Biochemist: The target is a DUF1990 domain-containing protein from Gordonia: MAPAYRRSTRSVDLAELPPDMRLALTEHAETQHLRLADDLPAWLTRSENPPSTNRIGRLLGRRANSADPDSEHQTLVLLHPTQLIVVTSGAERGVTALSVPLAQATVAPGSALTVGGVATPDDGYSFSVTGFAGHEGRPGSFYLGMGADEAGLECRTRVRDAITAARNP

The starting design is a 65-residue minibinder: MSEELKILKEILEDLLKIHEKMGEYVKKMGPPNVAEGPRVVLAFRIVENMEQTVFEMIEEVEKRE

A model of the two together, with the target as the first chain:
């Protein structure tokens, strides 16, 4: 089963962010009383959701992931000294920023589940973080799609290491 | 229309309704990226493969009739 998304990840400076993502990040940081140094580790992933390749999907105008209305979206992962900050942006989903204290976060593999012995298809260094505010007070899990890039691996490695360090000061 | 064709079209219609309900669940329930989760992606692909298979069965029956 082929991956639904084509993803690419790159390391970025905050000055390189699209204006709408930078605004959402800044507003979130103000609300959370976080200082954003301009040299914080940051990674930007572009995820493409191409048209469906099956016939009924093409007839219905679906994309490869028909649950996602965007033809593409971007995800920022920003590693603050005490927080993991995520910003997502897409034409249909809009722009959203959220964060979780590193000391309260947990990392899981990108594909922690199988159905009938079939692993979910994602060829990048994707991973999940649990601890975000969830529905009805339950802790939420946030799937961070990464490219199969050196930067995608670096993002996963550094986020995991930062969480481990925060939990074991 | 034959009984076989009626049953297959009803099955396809039900699969399309299931797909729609799964989309409503994703839209209403969870963080902005819940659609990207591997479990959700897999579930949608399973339903879409069922839709495609039933659609092809319908075409085969129509070709015989």
């Amino acid at each position: 089963m082929a991956p639904a998304y084509r993803r690419s990840t790159r390391s970025v400076d905050l000055a390189e962010l699209p204006p709408d993502m930078r605004l959402a990040l800044t507003e979130h940081a103000e609300t959370q009383h976080l200082r954003l140094a301009d040299d914080l580790p940051a990674w930007l992933t572009r995820s493409e959701n191409p048209p469906s390749t099956n016939r009924i999907g093409r007839l219905l105008g679906r994309r490869a992931n028909s649950a996602d209305p965007d033809s593409e979206h971007q995800t920022l992962v920003l590693l603050h000294p005490t927080q993991l900050i995520v910003v997502t942006s897409g034409a249909e989903r809009g722009v959203t920023a959220l964060s979780v204290p590193l000391a309260q976060a947990t990392v899981a593999p990108g594909s922690a589940l199988t159905v009938g012995g079939v692993a979910t298809p994602d060829d990048g260094y994707s991973f999940s973080v649990t601890g975000f505010a969830g529905h009805e007070g339950r802790p939420g899990s946030f799937y961070l799609g990464m490219g199969a890039d050196e930067a995608g691996l670096e993002c996963r490695t550094r986020v995991r290491d930062a969480i481990t360090a925060a939990r074991n000061p | 229309m034959s009984e076989e064709l009626k049953i297959l079209k009803e099955i396809l219609e039900d699969l399309l309704k299931i797909h729609e309900k799964m989309g409503e669940y994703v839209k209403k329930m969870g963080p902005p990226n819940v659609a990207e989760g591997p479990r959700v992606v897999l579930a949608f692909r399973i339903v879409e493969n069922m839709e495609q298979t039933v659609f092809e069965m319908i075409e085969e029956v129509e070709k015989r009739e």

How does it sit?

Structural biologist: Its second helix runs along the target, reaching target R55, I56 and R62, while the preceding loop meets target Y5, R7 and Y143. All structures and binding effects here come from computation, not measurement. Each variant is compared with the parent sequence, the best design so far.

Biochemist: Binder E36 forms salt bridges with target R7 and R93, and V41 grazes target A4. With E36D and V41A, would binding strengthen?

Structural biologist: No, it is predicted to weaken. D36 hydrogen-bonds to target Y5 and H73 but loses the bridges, probably because aspartate is too short.

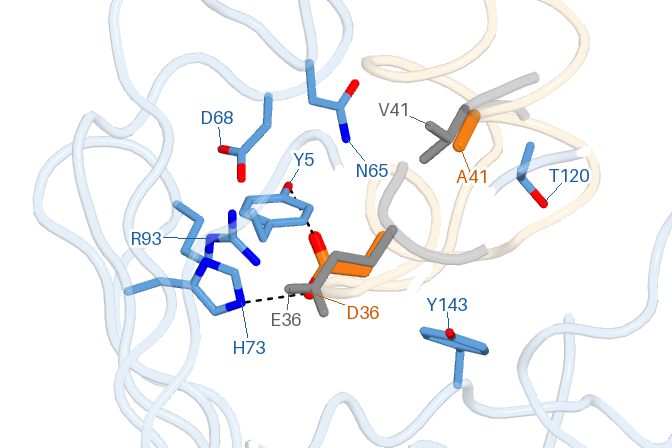
E36D and V41A near target Y5, H73 and R93, with old side chains gray, new ones orange and target residues blue. Only one of the repeated predictions is pictured each time, with dashes for its possible hydrogen bonds; some don't hold up in repeat predictions, and the text doesn't count them.

Biochemist: Assume E36I comes with F44A, removing a ring that rests on target A67. Is binding predicted to drop?

Structural biologist: Yes, it is. Both new residues only brush the target, and binder N33 and A35 lose hydrogen bonds, suggesting a loosened loop.

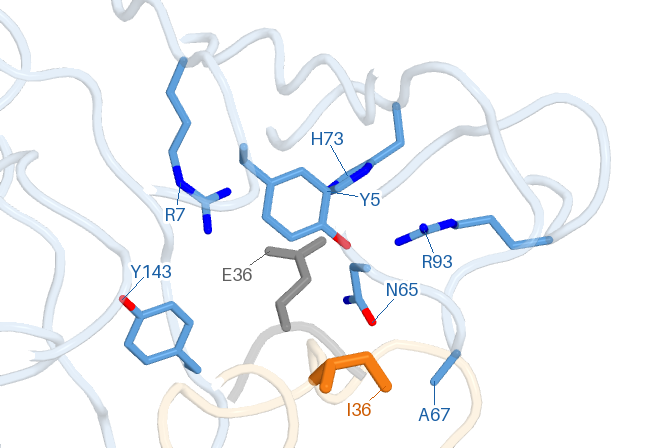
E36I near target R7, N65 and Y143.

Biochemist: Binder E48 hydrogen-bonds to target S66, and Q52 to the backbone of target R55 and I56. Does E48I with Q52F outperform the parent sequence?

Structural biologist: No, it is predicted to underperform badly. No reliable pose emerges, though neither hydrophobic side chain could supply those hydrogen bonds.

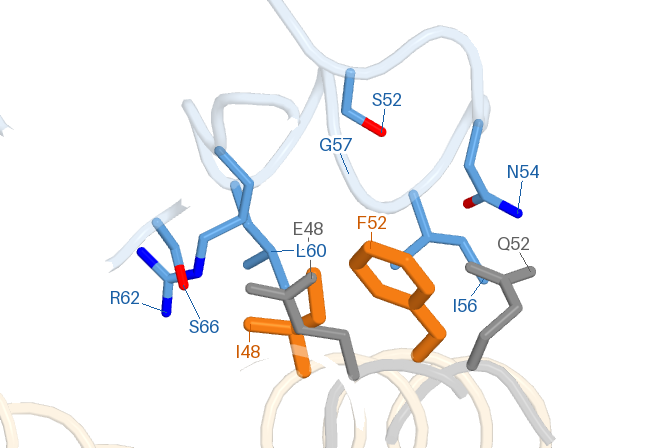
E48I and Q52F near target I56, R62 and S66.

Biochemist: Binder P31 touches target F142, G37 grazes target Y143, and E59 pairs with target R55. Good or bad for binding: P31D, G37Q, E48D and E59K?

Structural biologist: Good, by prediction, and all four carry forward. D48 keeps target S66 and adds a salt bridge to target R62. D31, Q37 and K59 make little or no contact, so that bridge is a plausible cause, though it isn't isolated.

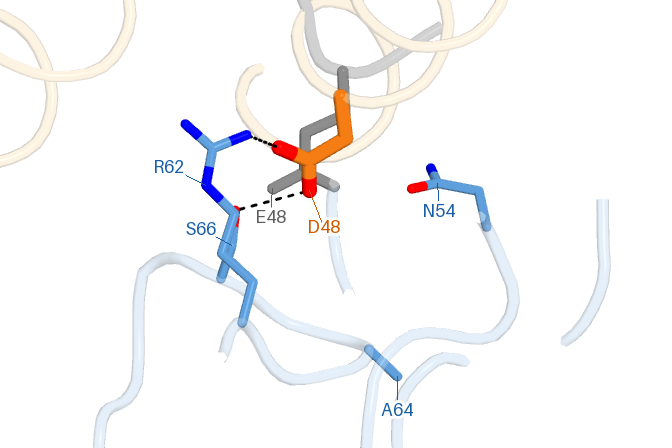
E48D near target R62 and S66.

Biochemist: Binder G23 and V34 have no lasting target contacts. Would G23L with V34L bind more strongly?

Structural biologist: Yes, modelled binding strengthens, making this the parent sequence. L23 reaches target A67, and the backbone of binder P32 gains a hydrogen bond to target R93. Leucine may also steady the first helix better than glycine. L34 makes no stable contact but could help indirectly.

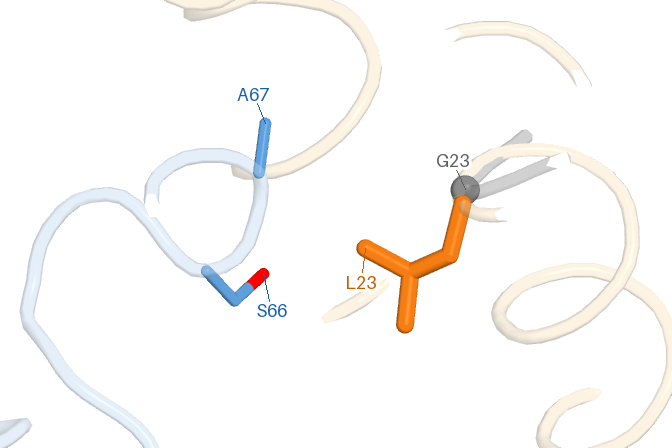
G23L near target S66 and A67.

Biochemist: Binder N33 hydrogen-bonds to the backbone of target Y143, which Q37 grazes. Assume N33Q, E36N, Q37S and Q52E. Does predicted binding drop?

Structural biologist: Yes, it drops. E52 keeps the backbone bonds, but Q33 loses its bond to target Y143 and N36 cannot form a salt bridge with target R7, so the loop is the likelier problem.

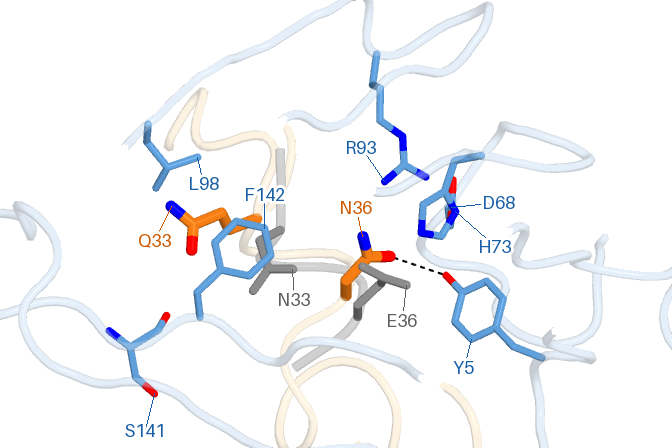
N33Q and E36N near target Y5, H73 and F142.

Biochemist: Binder D48 and E51 both pair with target R62. Does D48E with E51Q outperform the parent sequence?

Structural biologist: No, it underperforms in the prediction. E48 lies against that arginine and Q51 hydrogen-bonds to it, apparently poor substitutes for salt bridges.

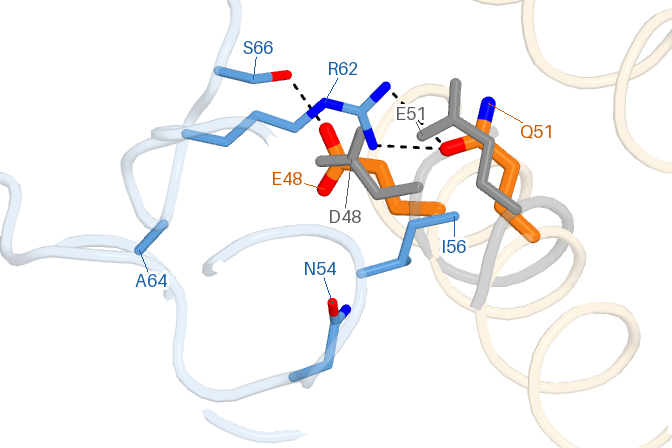
D48E and E51Q near target I56, R62 and S66.

Biochemist: Binder L42 sits against target M1 and V115, and F44 against target S66 and A67. Good or bad: L42N with F44L?

Structural biologist: Bad for computed binding. L44 still reaches target A67, but N42 makes only glancing contact. A small polar side chain probably suits that greasy patch poorly.

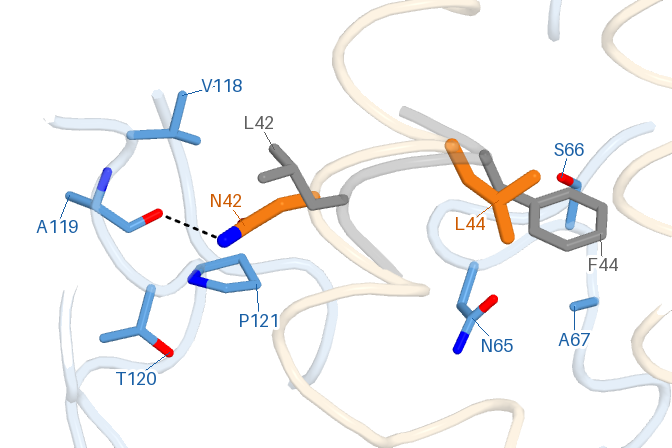
L42N and F44L near target A67, V118 and T120.

Biochemist: Binder H19 touches target R62 and S66, while P32 rests on target R93 and T96. Would H19E with P32N strengthen binding?

Structural biologist: No, it is expected to weaken greatly. E19 gains a salt bridge to target R62, but N32 loses the proline's contacts. That points toward the loop needing proline's rigidity, without clearing H19E.

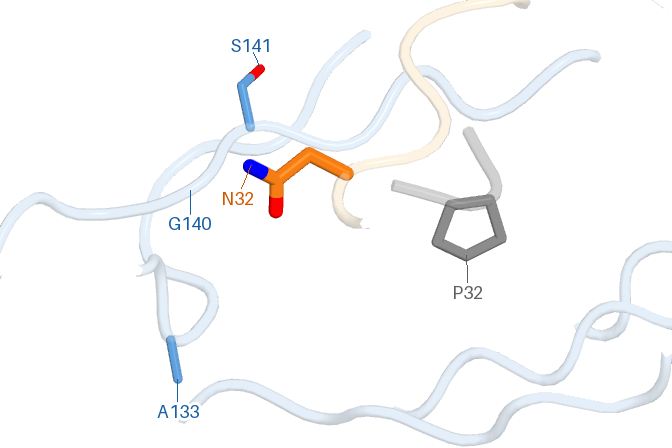
P32N near target A133, G140 and S141, with the old binder laid onto the new pose.

Biochemist: Binder L23 touches target A67, and F55 covers target R55, I56 and L59. Given L23D and F55Y, is binding predicted to drop?

Structural biologist: No, it is predicted to stay level. D23 loses the alanine contact, while Y55 adds a hydrogen bond to target R55. The effects may cancel, or both may be small.

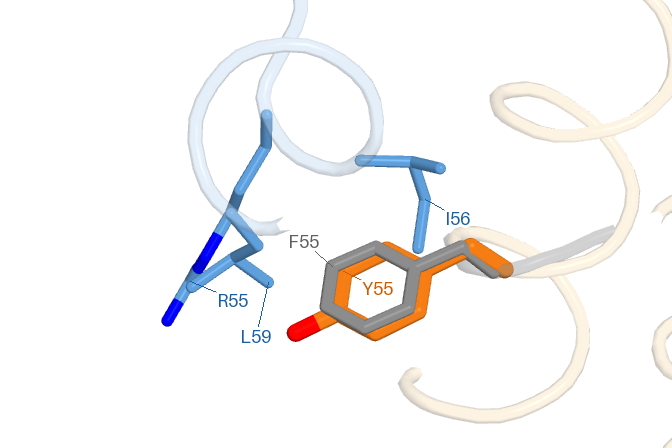
F55Y near target R55, I56 and L59.

Biochemist: Binder H19 and D48 both engage target R62 and S66. Does H19K with D48Q beat the parent sequence?

Structural biologist: No, its predicted binding is far weaker. Q48 trades its salt bridge for a hydrogen bond to target S52, and K19 puts a positive charge beside target R62, probably repelling it.

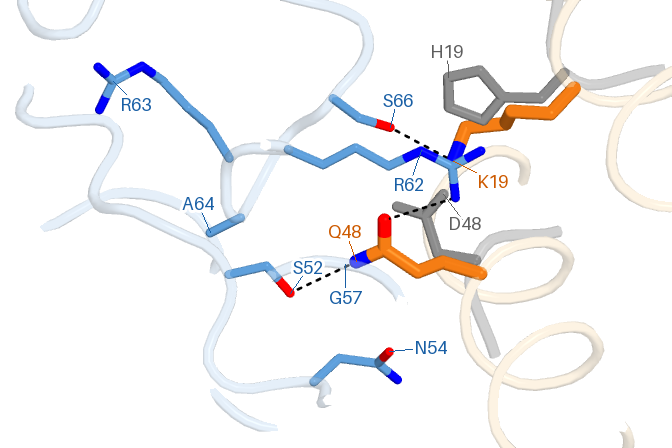
H19K and D48Q near target S52, R62 and S66.

Biochemist: Good or bad: D48Q with Q52R, replacing the glutamine that holds the backbone of target R55 and I56?

Structural biologist: Very bad, as modelled. Q48 bonds to the backbone of target R63 and A64, and R52 merely leans on target N54. Losing both the salt bridge and glutamine's grip likely loosens this helix from the target.

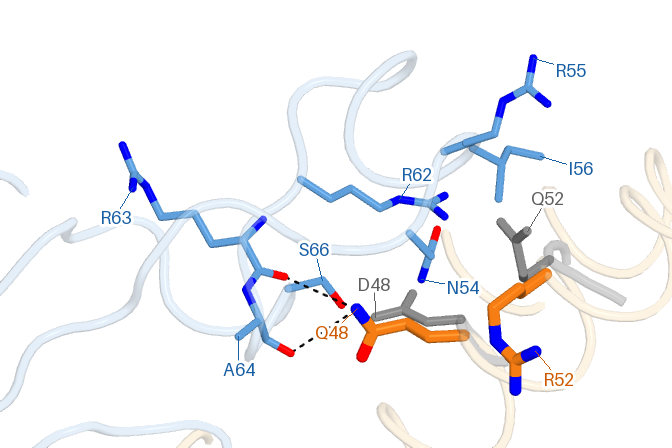
D48Q and Q52R near target N54, R62 and A64.

Biochemist: Binder M29 now lacks a steady contact, and R39 skims target L113 and V115. Would M29F with R39Q bind more strongly?

Structural biologist: No, predicted binding weakens. F29 grazes target H135 and Q39 rests on target L113. Those contacts don't explain the decline, though others lapse elsewhere.

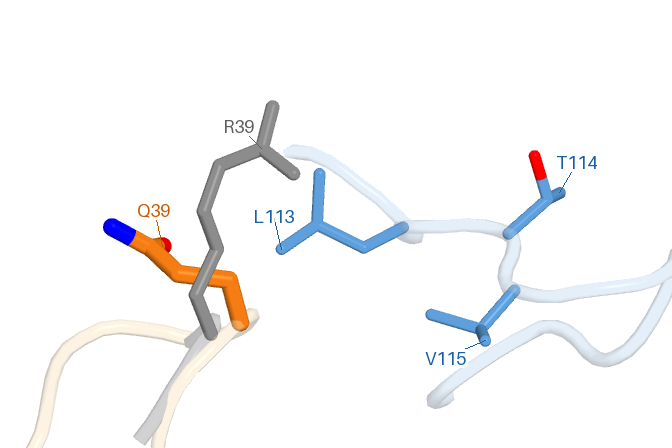
R39Q near target L113, T114 and V115.

Biochemist: Assume E36R and D48P, replacing the partners of target R7 and R62. Does computed binding drop?

Structural biologist: Yes, steeply, and the pose is too uncertain to read. Plausibly, the new arginine repels the target's arginines while proline disrupts the helix.

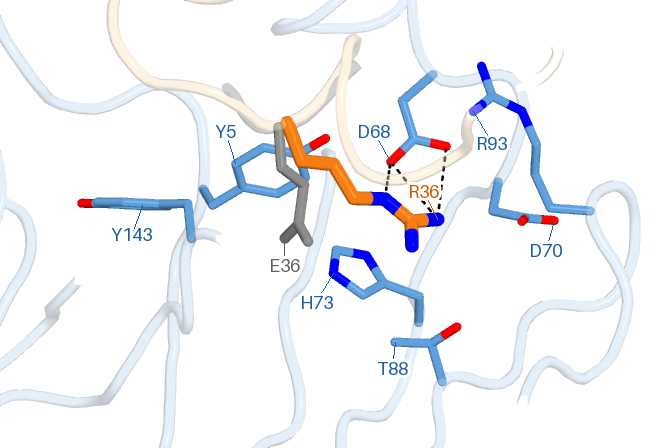
E36R near target Y5, H73 and R93.

Biochemist: Binder L23, E36, L42 and E51 contact target A67, R7, M1 and R62, respectively. Does the L23K, E36K, L42I and E51G variant outperform the parent sequence?

Structural biologist: No, it is predicted to fall far short. I42 still finds hydrophobic partners and K36 bonds to the backbone of target Y143, but K23 and G51 make little or no contact. The lost salt bridges probably contribute.

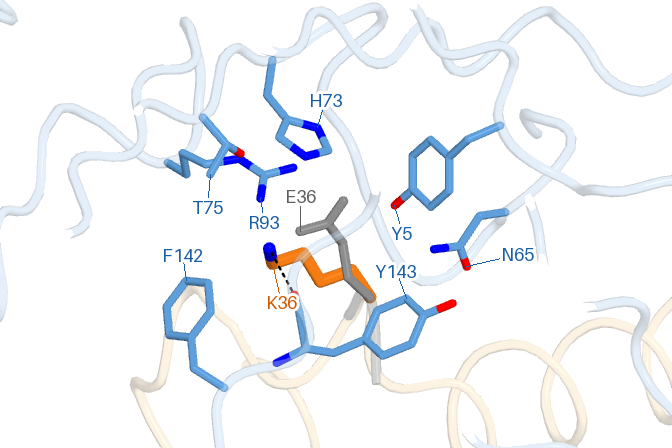
E36K near target Y5, F142 and Y143.

Biochemist: Binder V41 only brushes target A4 and N65, while R45 touches target M1 and bonds to the backbone of target A2. Good or bad: V41Q with R45W?

Structural biologist: Good for predicted binding, so both join the parent sequence. Q41 fits against target Y5 and P121, W45 lies on target M1, and binder E36 regains its bridge to target R93. Fuller packing may explain it, with either change contributing.

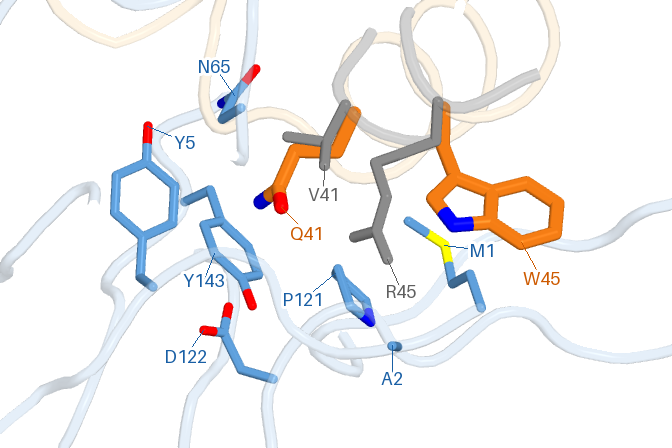
V41Q and R45W near target M1, Y5 and P121.

Biochemist: If E36Q and Q41V replace that bridging glutamate and newly packed glutamine, does binding strengthen?

Structural biologist: No, it is expected to weaken. Q36 hydrogen-bonds to target R7 and H73 but lacks the charge, and V41 loses target Y5 and P121. Either loss could matter.

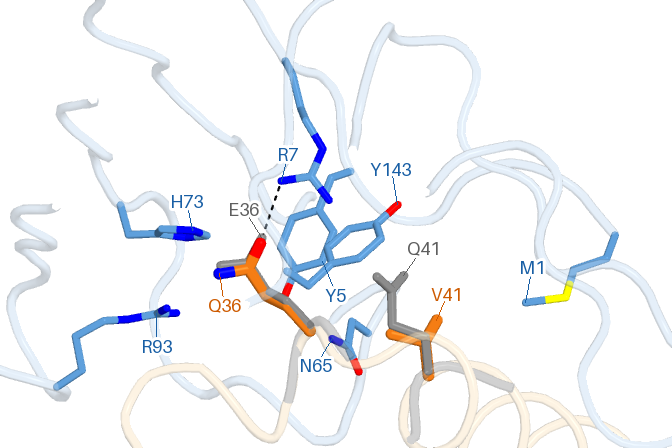
E36Q and Q41V near target Y5, R7 and H73.

Biochemist: Assume L23D and E36I, at the positions touching target A67 and bridging target R7 and R93. Is a drop predicted?

Structural biologist: Yes. I36 keeps only target Y5, D23 grazes target S66, and binder N33 lets go of target Y143. Since L23D is tolerated alongside F55Y, E36I is the stronger suspect.

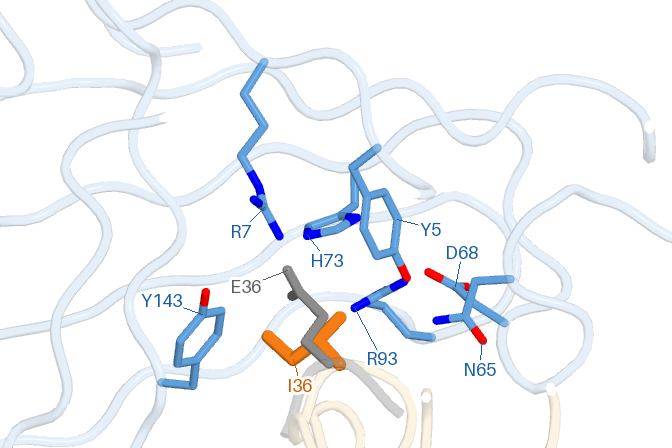
E36I near target Y5, R7 and R93.

Biochemist: Binder Q37 now bonds to the backbone of target S141, and L42 touches target M1, T114 and A119. Does combining E36Q, Q37V, Q41I and L42V outperform the parent sequence?

Structural biologist: No, modelled binding is much weaker. Q36 has no salt bridges, V37 loses contact, I41 keeps only target Y5, and V42 shifts toward target V115 and V118. The losses probably add up.

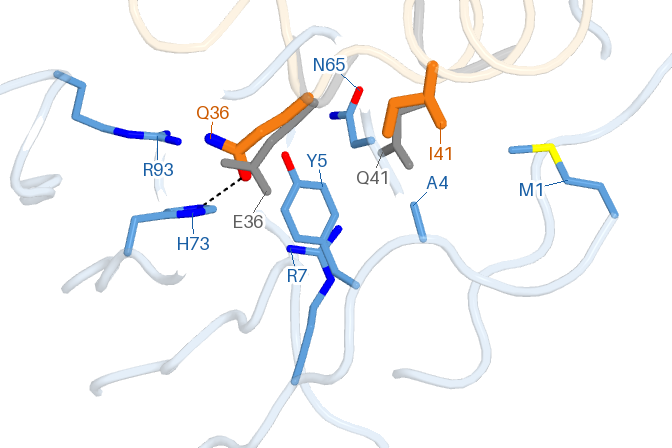
E36Q and Q41I near target Y5, R7 and H73.

Biochemist: Which design comes out best?

Structural biologist: The one carrying G23L, P31D, V34L, G37Q, V41Q, R45W, E48D and E59K: MSEELKILKEILEDLLKIHEKMLEYVKKMGDPNLAEQPRVQLAFWIVDNMEQTVFEMIKEVEKRE

It is predicted to bind far better than the starting design, with a confidently modelled interface.

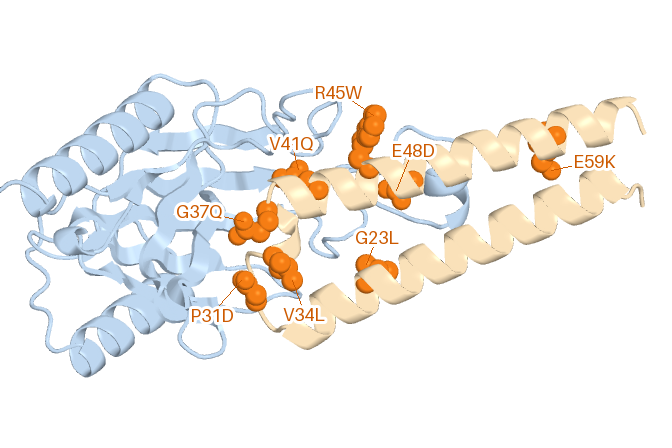
The final complex, with the target pale blue, the binder pale orange and side chains that differ from the start as orange spheres.

Biochemist: So what does this target want from a binder?

Structural biologist: The changes come in groups, so individual roles are inferred. The predictions favor acids matched to the target's arginines: glutamate at binder position 36 for target R7 and R93, and aspartate at 48 with glutamate at 51 for target R62. They favor binder N33 and Q52 for hydrogen bonds to the target backbone, with P32 in the loop and H19 beside target S66. For packing, they favor binder L23 and F44 over target A67, Q41 against target Y5, and bulky hydrophobic L42 and W45 by target M1. An aromatic at binder position 55 covers target I56.

They argue against shortening, neutralizing or reversing the charge of binder E36, putting positive charge beside target R62, and replacing binder L42 with a small polar residue. Variants that abandon the acid at binder position 48 or the proline at 32 are also expected to bind much more weakly.